A reactive cysteine, the first in a Cys-Pro-Phe-Cys motif, marks the site where this nanobody meets its target, glutaredoxin. The structures and effects described here come from a computational model, so they are plausible predictions that no experiment has checked.

Target sequence: MSSTQPEIIIYATKTCPFCTMAKSLLDGKGLTYDVIDVGTDRSMWQELQEKTGRNTVPQVFVGEQHIGGFDDLSAADRSGELDQILAK

Starting nanobody: QGQLVESGGGLVQPGGSLRLSCADAGDIQSEVALAWYRQAPGKERELVARIFTATGTEYADFVKGRFTISRDNAKSTLYLQMNSLKPEDTAMYYCAREVYLMFGGVDTYWGQGTRVTVSA

The two are predicted to dock like this:
């Protein structure tokens, strides 16, 4: 059986330039992802803060694994770690 | 992160150049951008330029290629090189550190400002 791509989620707001860059990185790799706009839903803020310890955007998840913000995503991509996470 | 401290302002003739510096601006990170704003007397503070990656920059339309924003990786210092200055560039110039928050806000940390005066 072939593997499918794990679910990728970006928690973002509409005007954040780093959120745009996270999407562009994933687009450049040919990956699919969901974007959840957290600017209007306060209940999502509390959940994300508890999961991540962060109050900033973007926040990127692959499956249940928290990758982090754009710098974390970019570093994981440059190191090959992102590809390893995706191949699980 | 330290306190943002601008320098390099002064009096200059039209067509002249100045280089503004902002000490302890911090680094560009996944949720942090650095920027220059200006405020002329009687006007609202307005964006001049923003840097959010090593190559990712934004400039206000009035800049028209005359100004360049940059950051020194080793010194945590933000710069604004201002060329071909015009009298309408006269303003107080502010360094800003912008943190993009998940509840839709941007926390902006401001310096004290440095004055630029362009007159014959």
């Amino acid at each position: 059986m072939s593997s499918t791509q794990p679910e990728i989620i970006i928690y973002a707001t509409k005007t954040c330039p780093f959120c745009t860059m996270a999407k562009s990185l994933l687009d450049g790799k040919g990956l699919t992802y969901d974007v959840i706009d957290v600017g209007t839903d306060r209940s999502m803020w509390q959940e994300l803060q508890e999961k991540t310890g962060r109050n900033t955007v973007p926040q990127v998840f692959v499956g249940e694994q928290h990758i982090g913000g754009f710098d974390d995503l970019s570093a994981a991509d440059r190191s090959g770690e992102l590809d390893q996470i995706l191949a699980k | 992160q330290g306190q943002l401290v601008e320098s390099g302002g002064g009096l200059v003739q039209p067509g002249g150049s100045l280089r503004l510096s902002c000490a302890d601006a911090g680094d560009i990170q996944s949720e942090v951008a650095l920027a220059w704003y200006r405020q002329a007397p009687g006007k609202e503070r307005e964006l001049v330029a923003r840097i959010f990656t090593a190559t990712g920059t934004e400039y206000a339309d009035f800049v028209k290629g005359r100004f360049t924003i940059s950051r020194d990786n080793a010194k945590s210092t933000l710069y604004l090189q201002m060329n071909s200055l015009k009298p309408e560039d006269t303003a107080m110039y502010y360094c800003a550190r912008e943190v993009y928050l998940m509840f839709g806000g941007v926390d902006t940390y401001w310096g004290q400002g440095t004055r630029v005066t362009v007159s014959a």

Residues are numbered sequentially along each chain, without an antibody numbering scheme. Every replacement is in the nanobody, whose binding loops are CDR1, CDR2 and CDR3. Each mutant is compared with the template, the best design so far.

## Mutant 1: positions 31 and 100

Glu31 in CDR1 hydrogen-bonds to target Thr56. Tyr100 in CDR3 lies against target Cys16, Pro17 and Phe18 and shares a backbone hydrogen bond with Val57. What do Glu31→Gln and Tyr100→His do together?

Prediction: They diminish binding, and the nanobody cannot be placed reliably. Neither replacement can be blamed alone.

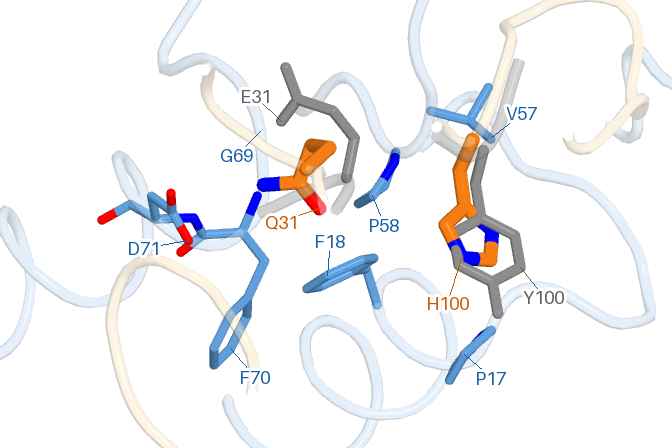
Tyr100→His and Glu31→Gln, with old side chains gray, new ones orange, and target residues, including Phe18, Val57 and Asp71, blue. The close-ups each come from a single predicted structure, whose polar contacts are dashed; the text goes by what most predictions agree on, which may be fewer bonds.

## Mutant 2: position 103

Phe103 in CDR3 rests on target Trp45. How does Phe103→Thr fare?

Prediction: It boosts binding and becomes the template. Threonine still meets Trp45, so the contacts do not explain the gain, though a ring appears unnecessary here.

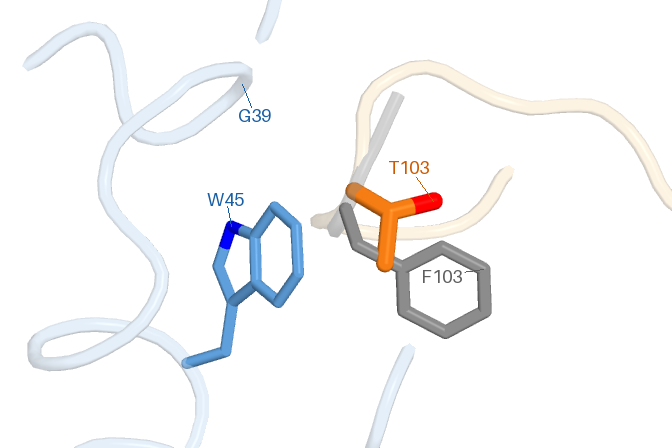
Phe103→Thr beside target Gly39 and Trp45.

## Mutant 3: positions 30 and 99

Ser30 in CDR1 contacts target Gly69, Phe70 and Asp71, its backbone hydrogen-bonding to Asp71. Val99 in CDR3 grazes target Thr56. What follows from Ser30→Ile with Val99→Ser?

Prediction: The pair boosts binding, and both are carried forward. Ile30 only brushes Asp71, and Ser99 still grazes Thr56. The nanobody's Glu31 trades packing against Thr56 for Gly69 and bonds to the Asp71 backbone, despite nearing that residue's negative charge. This rearrangement may contribute, but the credit cannot be divided between the replacements.

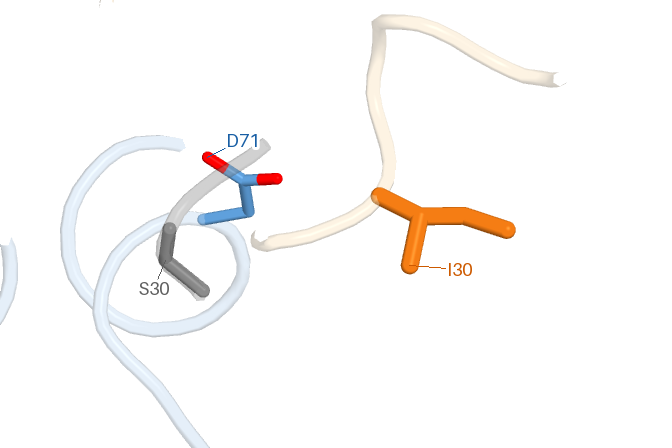
Ser30→Ile near target Asp71, with the old nanobody laid onto the new pose.

## Mutant 4: position 100

Tyr100 still covers target Cys16, Pro17 and Phe18. What happens with Tyr100→Leu, which is hydrophobic but has no ring?

Prediction: Binding is greatly diminished, and no dependable complex emerges. Hydrophobicity alone seems insufficient here.

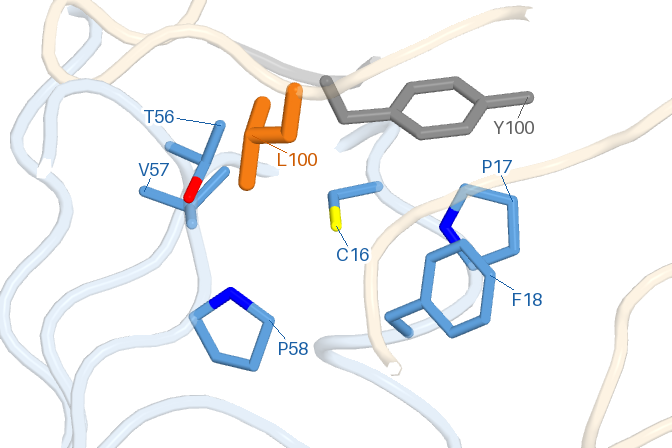
Tyr100→Leu, overlaid on the template's pose, with target Cys16, Pro17 and Phe18.

## Mutant 5: position 100

How does the polar, flexible Tyr100→Gln fare against the same target patch?

Prediction: It sharply diminishes binding, leaving the nanobody's position uncertain. Glutamine probably cannot supply the broad face that tyrosine lays against the motif.

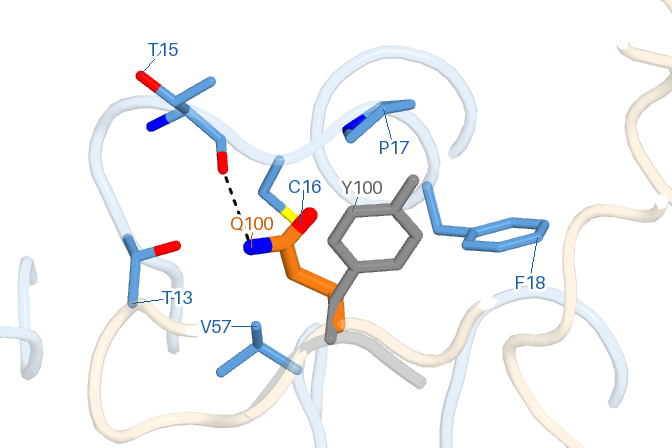
Tyr100→Gln with target Cys16, Pro17, Phe18 and Val57.

## Mutant 6: position 102

Met102 in CDR3 nestles among target Trp45, Leu48, Gln49, Asn55, Thr56 and Val57, with a backbone hydrogen bond to Asn55. What does Met102→Phe change?

Prediction: Binding is about the same, and the template keeps methionine. Phenylalanine gives up Thr56 and Val57 but retains the rest, suggesting that either large nonpolar side chain fits.

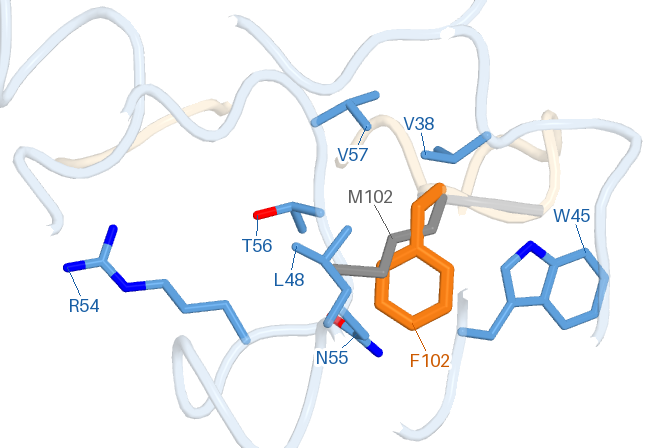
Met102→Phe among target Trp45, Leu48 and Asn55.

## Mutant 7: positions 52 and 100

Phe52 in CDR2 presses on target Pro17, Phe18 and Met21, sharing Pro17 and Phe18 with the nanobody's Tyr100. What comes of Phe52→Asp plus Tyr100→Ile?

Prediction: Together they strongly diminish binding, with no trustworthy placement. Removing both rings and bringing a charge to a nonpolar patch could each be costly.

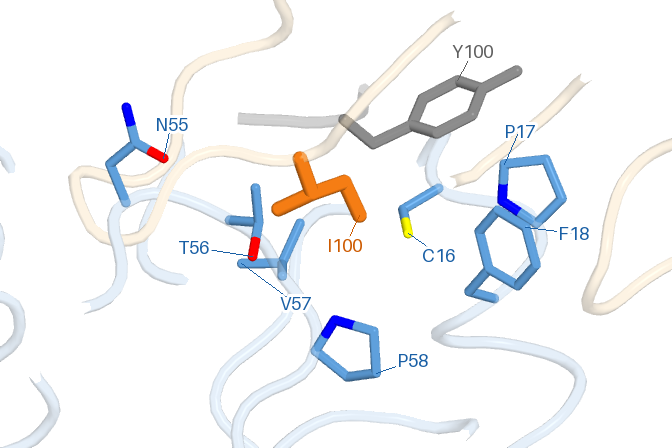
Tyr100→Ile, overlaid on the template's pose, near target Cys16, Pro17 and Phe18.

## Mutant 8: positions 32 and 103

Val32 in CDR1 skims target Phe18, while Thr103 sits against target Trp45. How do Val32→Leu and Thr103→Val affect the design?

Prediction: They diminish binding. Both new residues keep the old contacts, which leaves the cause unexplained.

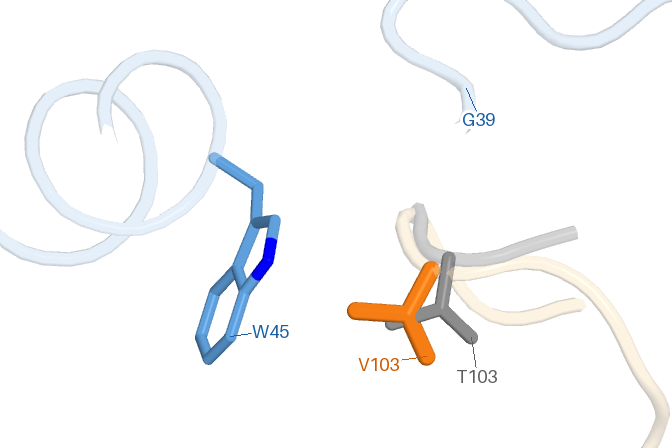
Thr103→Val beside target Gly39 and Trp45.

## Mutant 9: position 101

Leu101 in CDR3 makes only light contact with target Thr13, Asn55, Thr56 and Val57. What is the effect of Leu101→Tyr?

Prediction: Binding diminishes steeply, and the model finds no convincing arrangement. There may be too little room for the longer, rigid side chain.

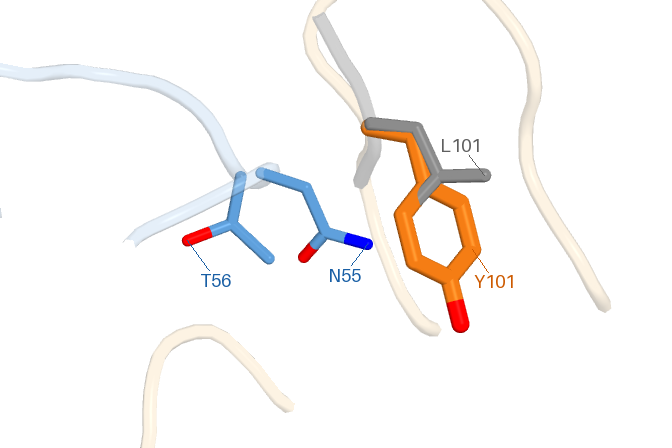
Leu101→Tyr near target Asn55 and Thr56.

## Mutant 10: position 30

Ile30 just reaches target Asp71. What does the smaller, more polar Ile30→Thr do?

Prediction: Binding is essentially unchanged, so isoleucine stays. Threonine sits more snugly against Asp71, while the nanobody's Glu31 loses both its bond to that residue's backbone and its closeness to the charge. These effects may cancel.

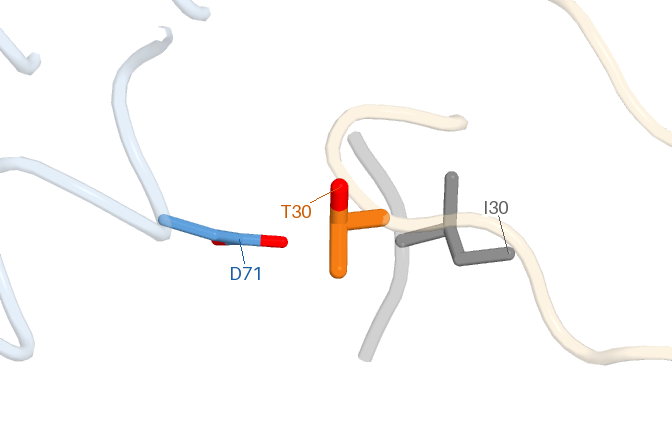
Ile30→Thr beside target Asp71.

## Mutant 11: position 33

Ala33 in CDR1 lightly touches target Phe18. What happens when Ala33→Met lengthens it?

Prediction: Binding is greatly diminished. Methionine packs against target Pro17 and Phe18, but the nanobody's Phe52 loses Phe18, and its Glu31 loses the bond to the backbone of target Asp71. The added bulk seems to displace more useful contacts.

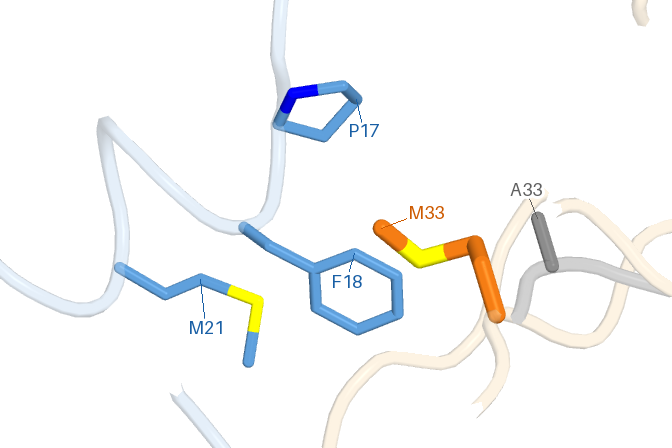
Ala33→Met with target Pro17, Phe18 and Met21.

## Mutant 12: position 100

Tyr100 lies across target Cys16, Pro17 and Phe18. What does Tyr100→Ile do on its own?

Prediction: It severely diminishes binding and gives no reliable pose, even with the nanobody's Phe52 intact. Like leucine and glutamine, isoleucine probably cannot imitate the flat ring.

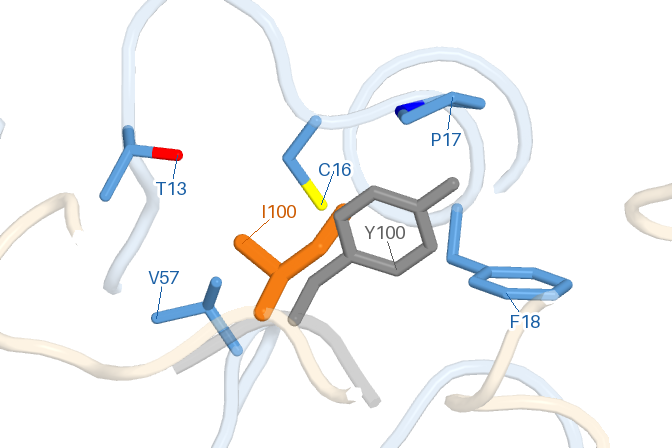
Tyr100→Ile with target Cys16, Pro17, Phe18 and Val57.

## Mutant 13: position 31

Glu31 now hydrogen-bonds to the backbone of target Gly69, Phe70 and Asp71, near the acidic side chains of Asp71 and Asp72. How does Glu31→Asn fare?

Prediction: It greatly boosts binding and becomes the template. Asparagine packs against target Thr56 and Val57 and hydrogen-bonds to Thr56 and the backbone of Val57, Pro58 and Phe70. Its own backbone still bonds to Asp71, and the nanobody's Ile30 gains contact with Gly69. The shorter, neutral amide likely relieves charge repulsion, and unlike a carboxylate it can donate hydrogen bonds as well as accept them.

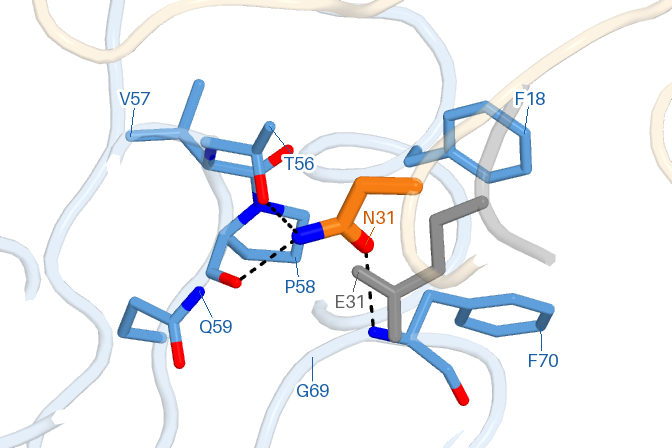
Glu31→Asn among target Thr56, Val57, Pro58 and Phe70.

## Mutant 14: position 52

Phe52 spans target Pro17, Phe18 and Met21. What results from Phe52→Ile?

Prediction: Binding diminishes sharply. Isoleucine misses Met21. Elsewhere, the nanobody's Asn31 loses target Thr56 and its Ile30 loses Gly69, although its Met102 gains Val57. The short, branched side chain may shift how the whole nanobody sits.

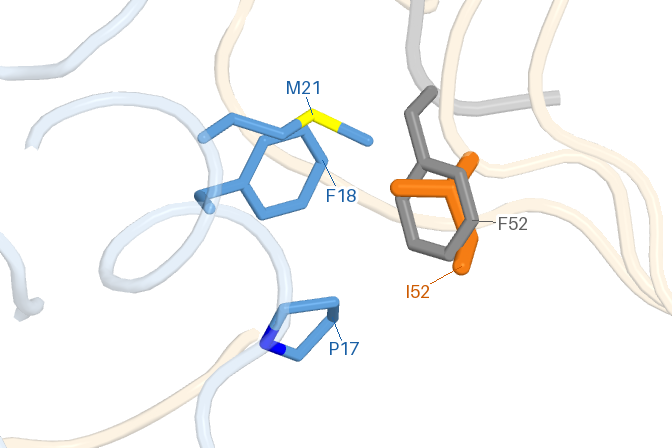
Phe52→Ile against target Pro17, Phe18 and Met21.

## Mutant 15: position 102

In this template, Met102 packs against target Trp45, Leu48 and Asn55, its backbone bonding to Trp45 and Asn55. What about Met102→Glu, of similar length?

Prediction: It strongly diminishes binding, and the complex becomes uncertain. Since phenylalanine is tolerated, the likely problem is burying a charge beside nonpolar residues.

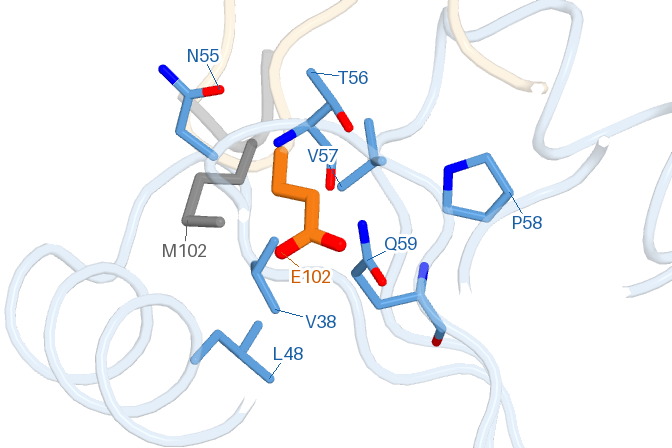
Met102→Glu, overlaid on the template's pose, near target Leu48, Asn55 and Val57.

## Mutant 16: position 30

Ile30 now leans on target Gly69, Asp71 and Asp72. Does Ile30→Val, one carbon smaller, make a difference?

Prediction: Binding holds about level, and the template is retained. Valine keeps Gly69 and exchanges the aspartates for target Arg54, suggesting an adaptable position.

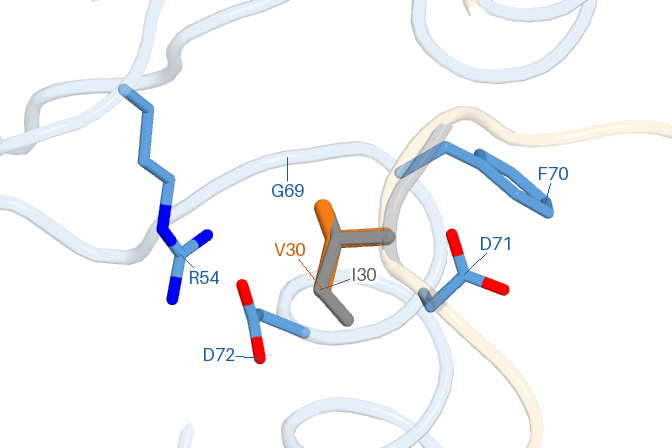
Ile30→Val with target Arg54, Gly69, Asp71 and Asp72.

## Mutant 17: position 52

The ring of Phe52 meets target Pro17, Phe18 and Met21. How does the flexible Phe52→Met compare?

Prediction: It diminishes binding, though less than isoleucine does. Methionine reaches Phe18 and Met21 but loses Pro17, so it apparently covers the patch less fully than a ring.

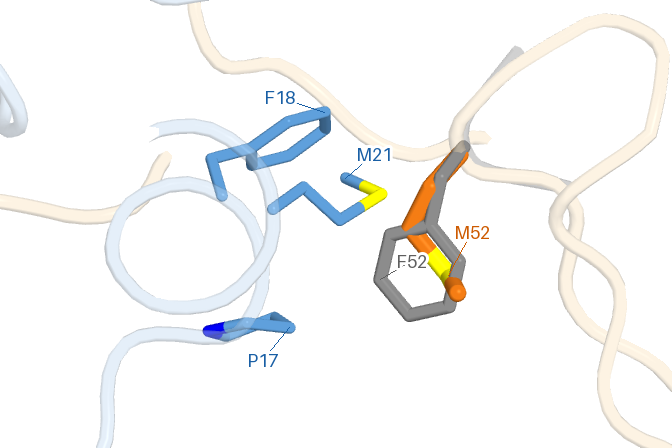
Phe52→Met against target Pro17, Phe18 and Met21.

## Mutant 18: positions 33 and 53

Ala33 now rests on target Phe18, and Thr53 in CDR2 on target Phe70. What do Ala33→Val and Thr53→Asn do together?

Prediction: Binding is heavily diminished, with no credible pose. Crowding at position 33 would agree with the methionine mutant there, but this pair does not isolate it.

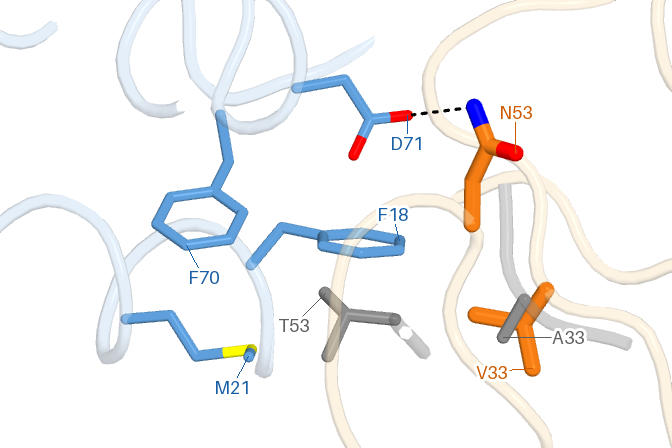
Thr53→Asn and Ala33→Val with target Phe18, Met21, Phe70 and Asp71.

## Mutant 19: position 52

Phe52→Tyr adds a hydroxyl to the ring that touches target Pro17, Phe18 and Met21. What follows?

Prediction: Binding is diminished. Tyrosine keeps those contacts, while the nanobody's Ile30 loses target Gly69. The hydroxyl may suit this nonpolar patch poorly, though the contacts offer little explanation.

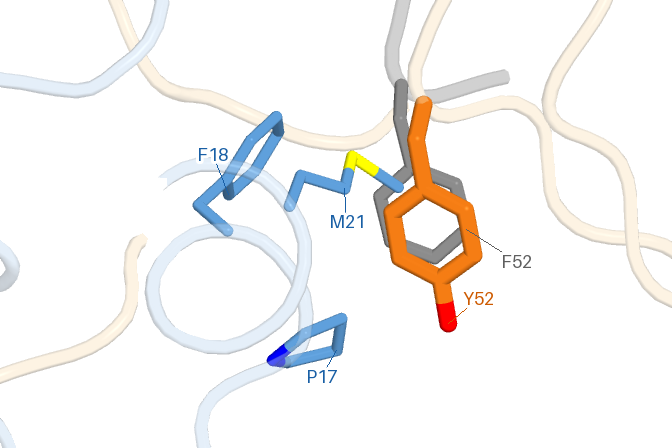
Phe52→Tyr against target Pro17, Phe18 and Met21.

## What this target favors

The best design overall is mutant 13, which carries Ser30→Ile, Glu31→Asn, Val99→Ser and Phe103→Thr. Together they are predicted to boost binding greatly over the starting nanobody, and the interface is modelled with confidence.

Final nanobody: QGQLVESGGGLVQPGGSLRLSCADAGDIQINVALAWYRQAPGKERELVARIFTATGTEYADFVKGRFTISRDNAKSTLYLQMNSLKPEDTAMYYCARESYLMTGGVDTYWGQGTRVTVSA

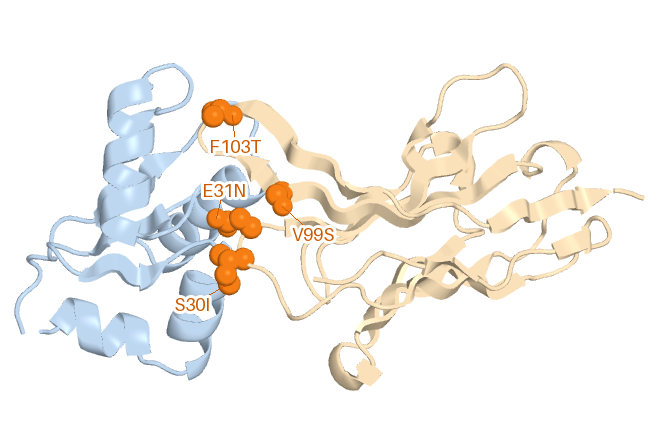
The whole final complex, with the target pale blue, the nanobody pale orange, and side chains that differ from the start as orange spheres.

The predictions favor aromatic rings over the target's cysteine motif: the nanobody's Tyr100 on Cys16, Pro17 and Phe18, and its Phe52 on Pro17, Phe18 and Met21. At position 31 they favor asparagine, a short neutral amide that bonds to target Thr56 and the nearby backbone. Position 102 suits a large nonpolar side chain, methionine or phenylalanine, against target Trp45 and Leu48. Threonine is preferred to phenylalanine at 103, while position 30 accepts isoleucine, threonine or valine.

The same predictions argue against giving up either ring, placing a negative charge at 31 or 102, or enlarging the nanobody's Ala33 or Leu101, where a light contact need not mean there is room to spare.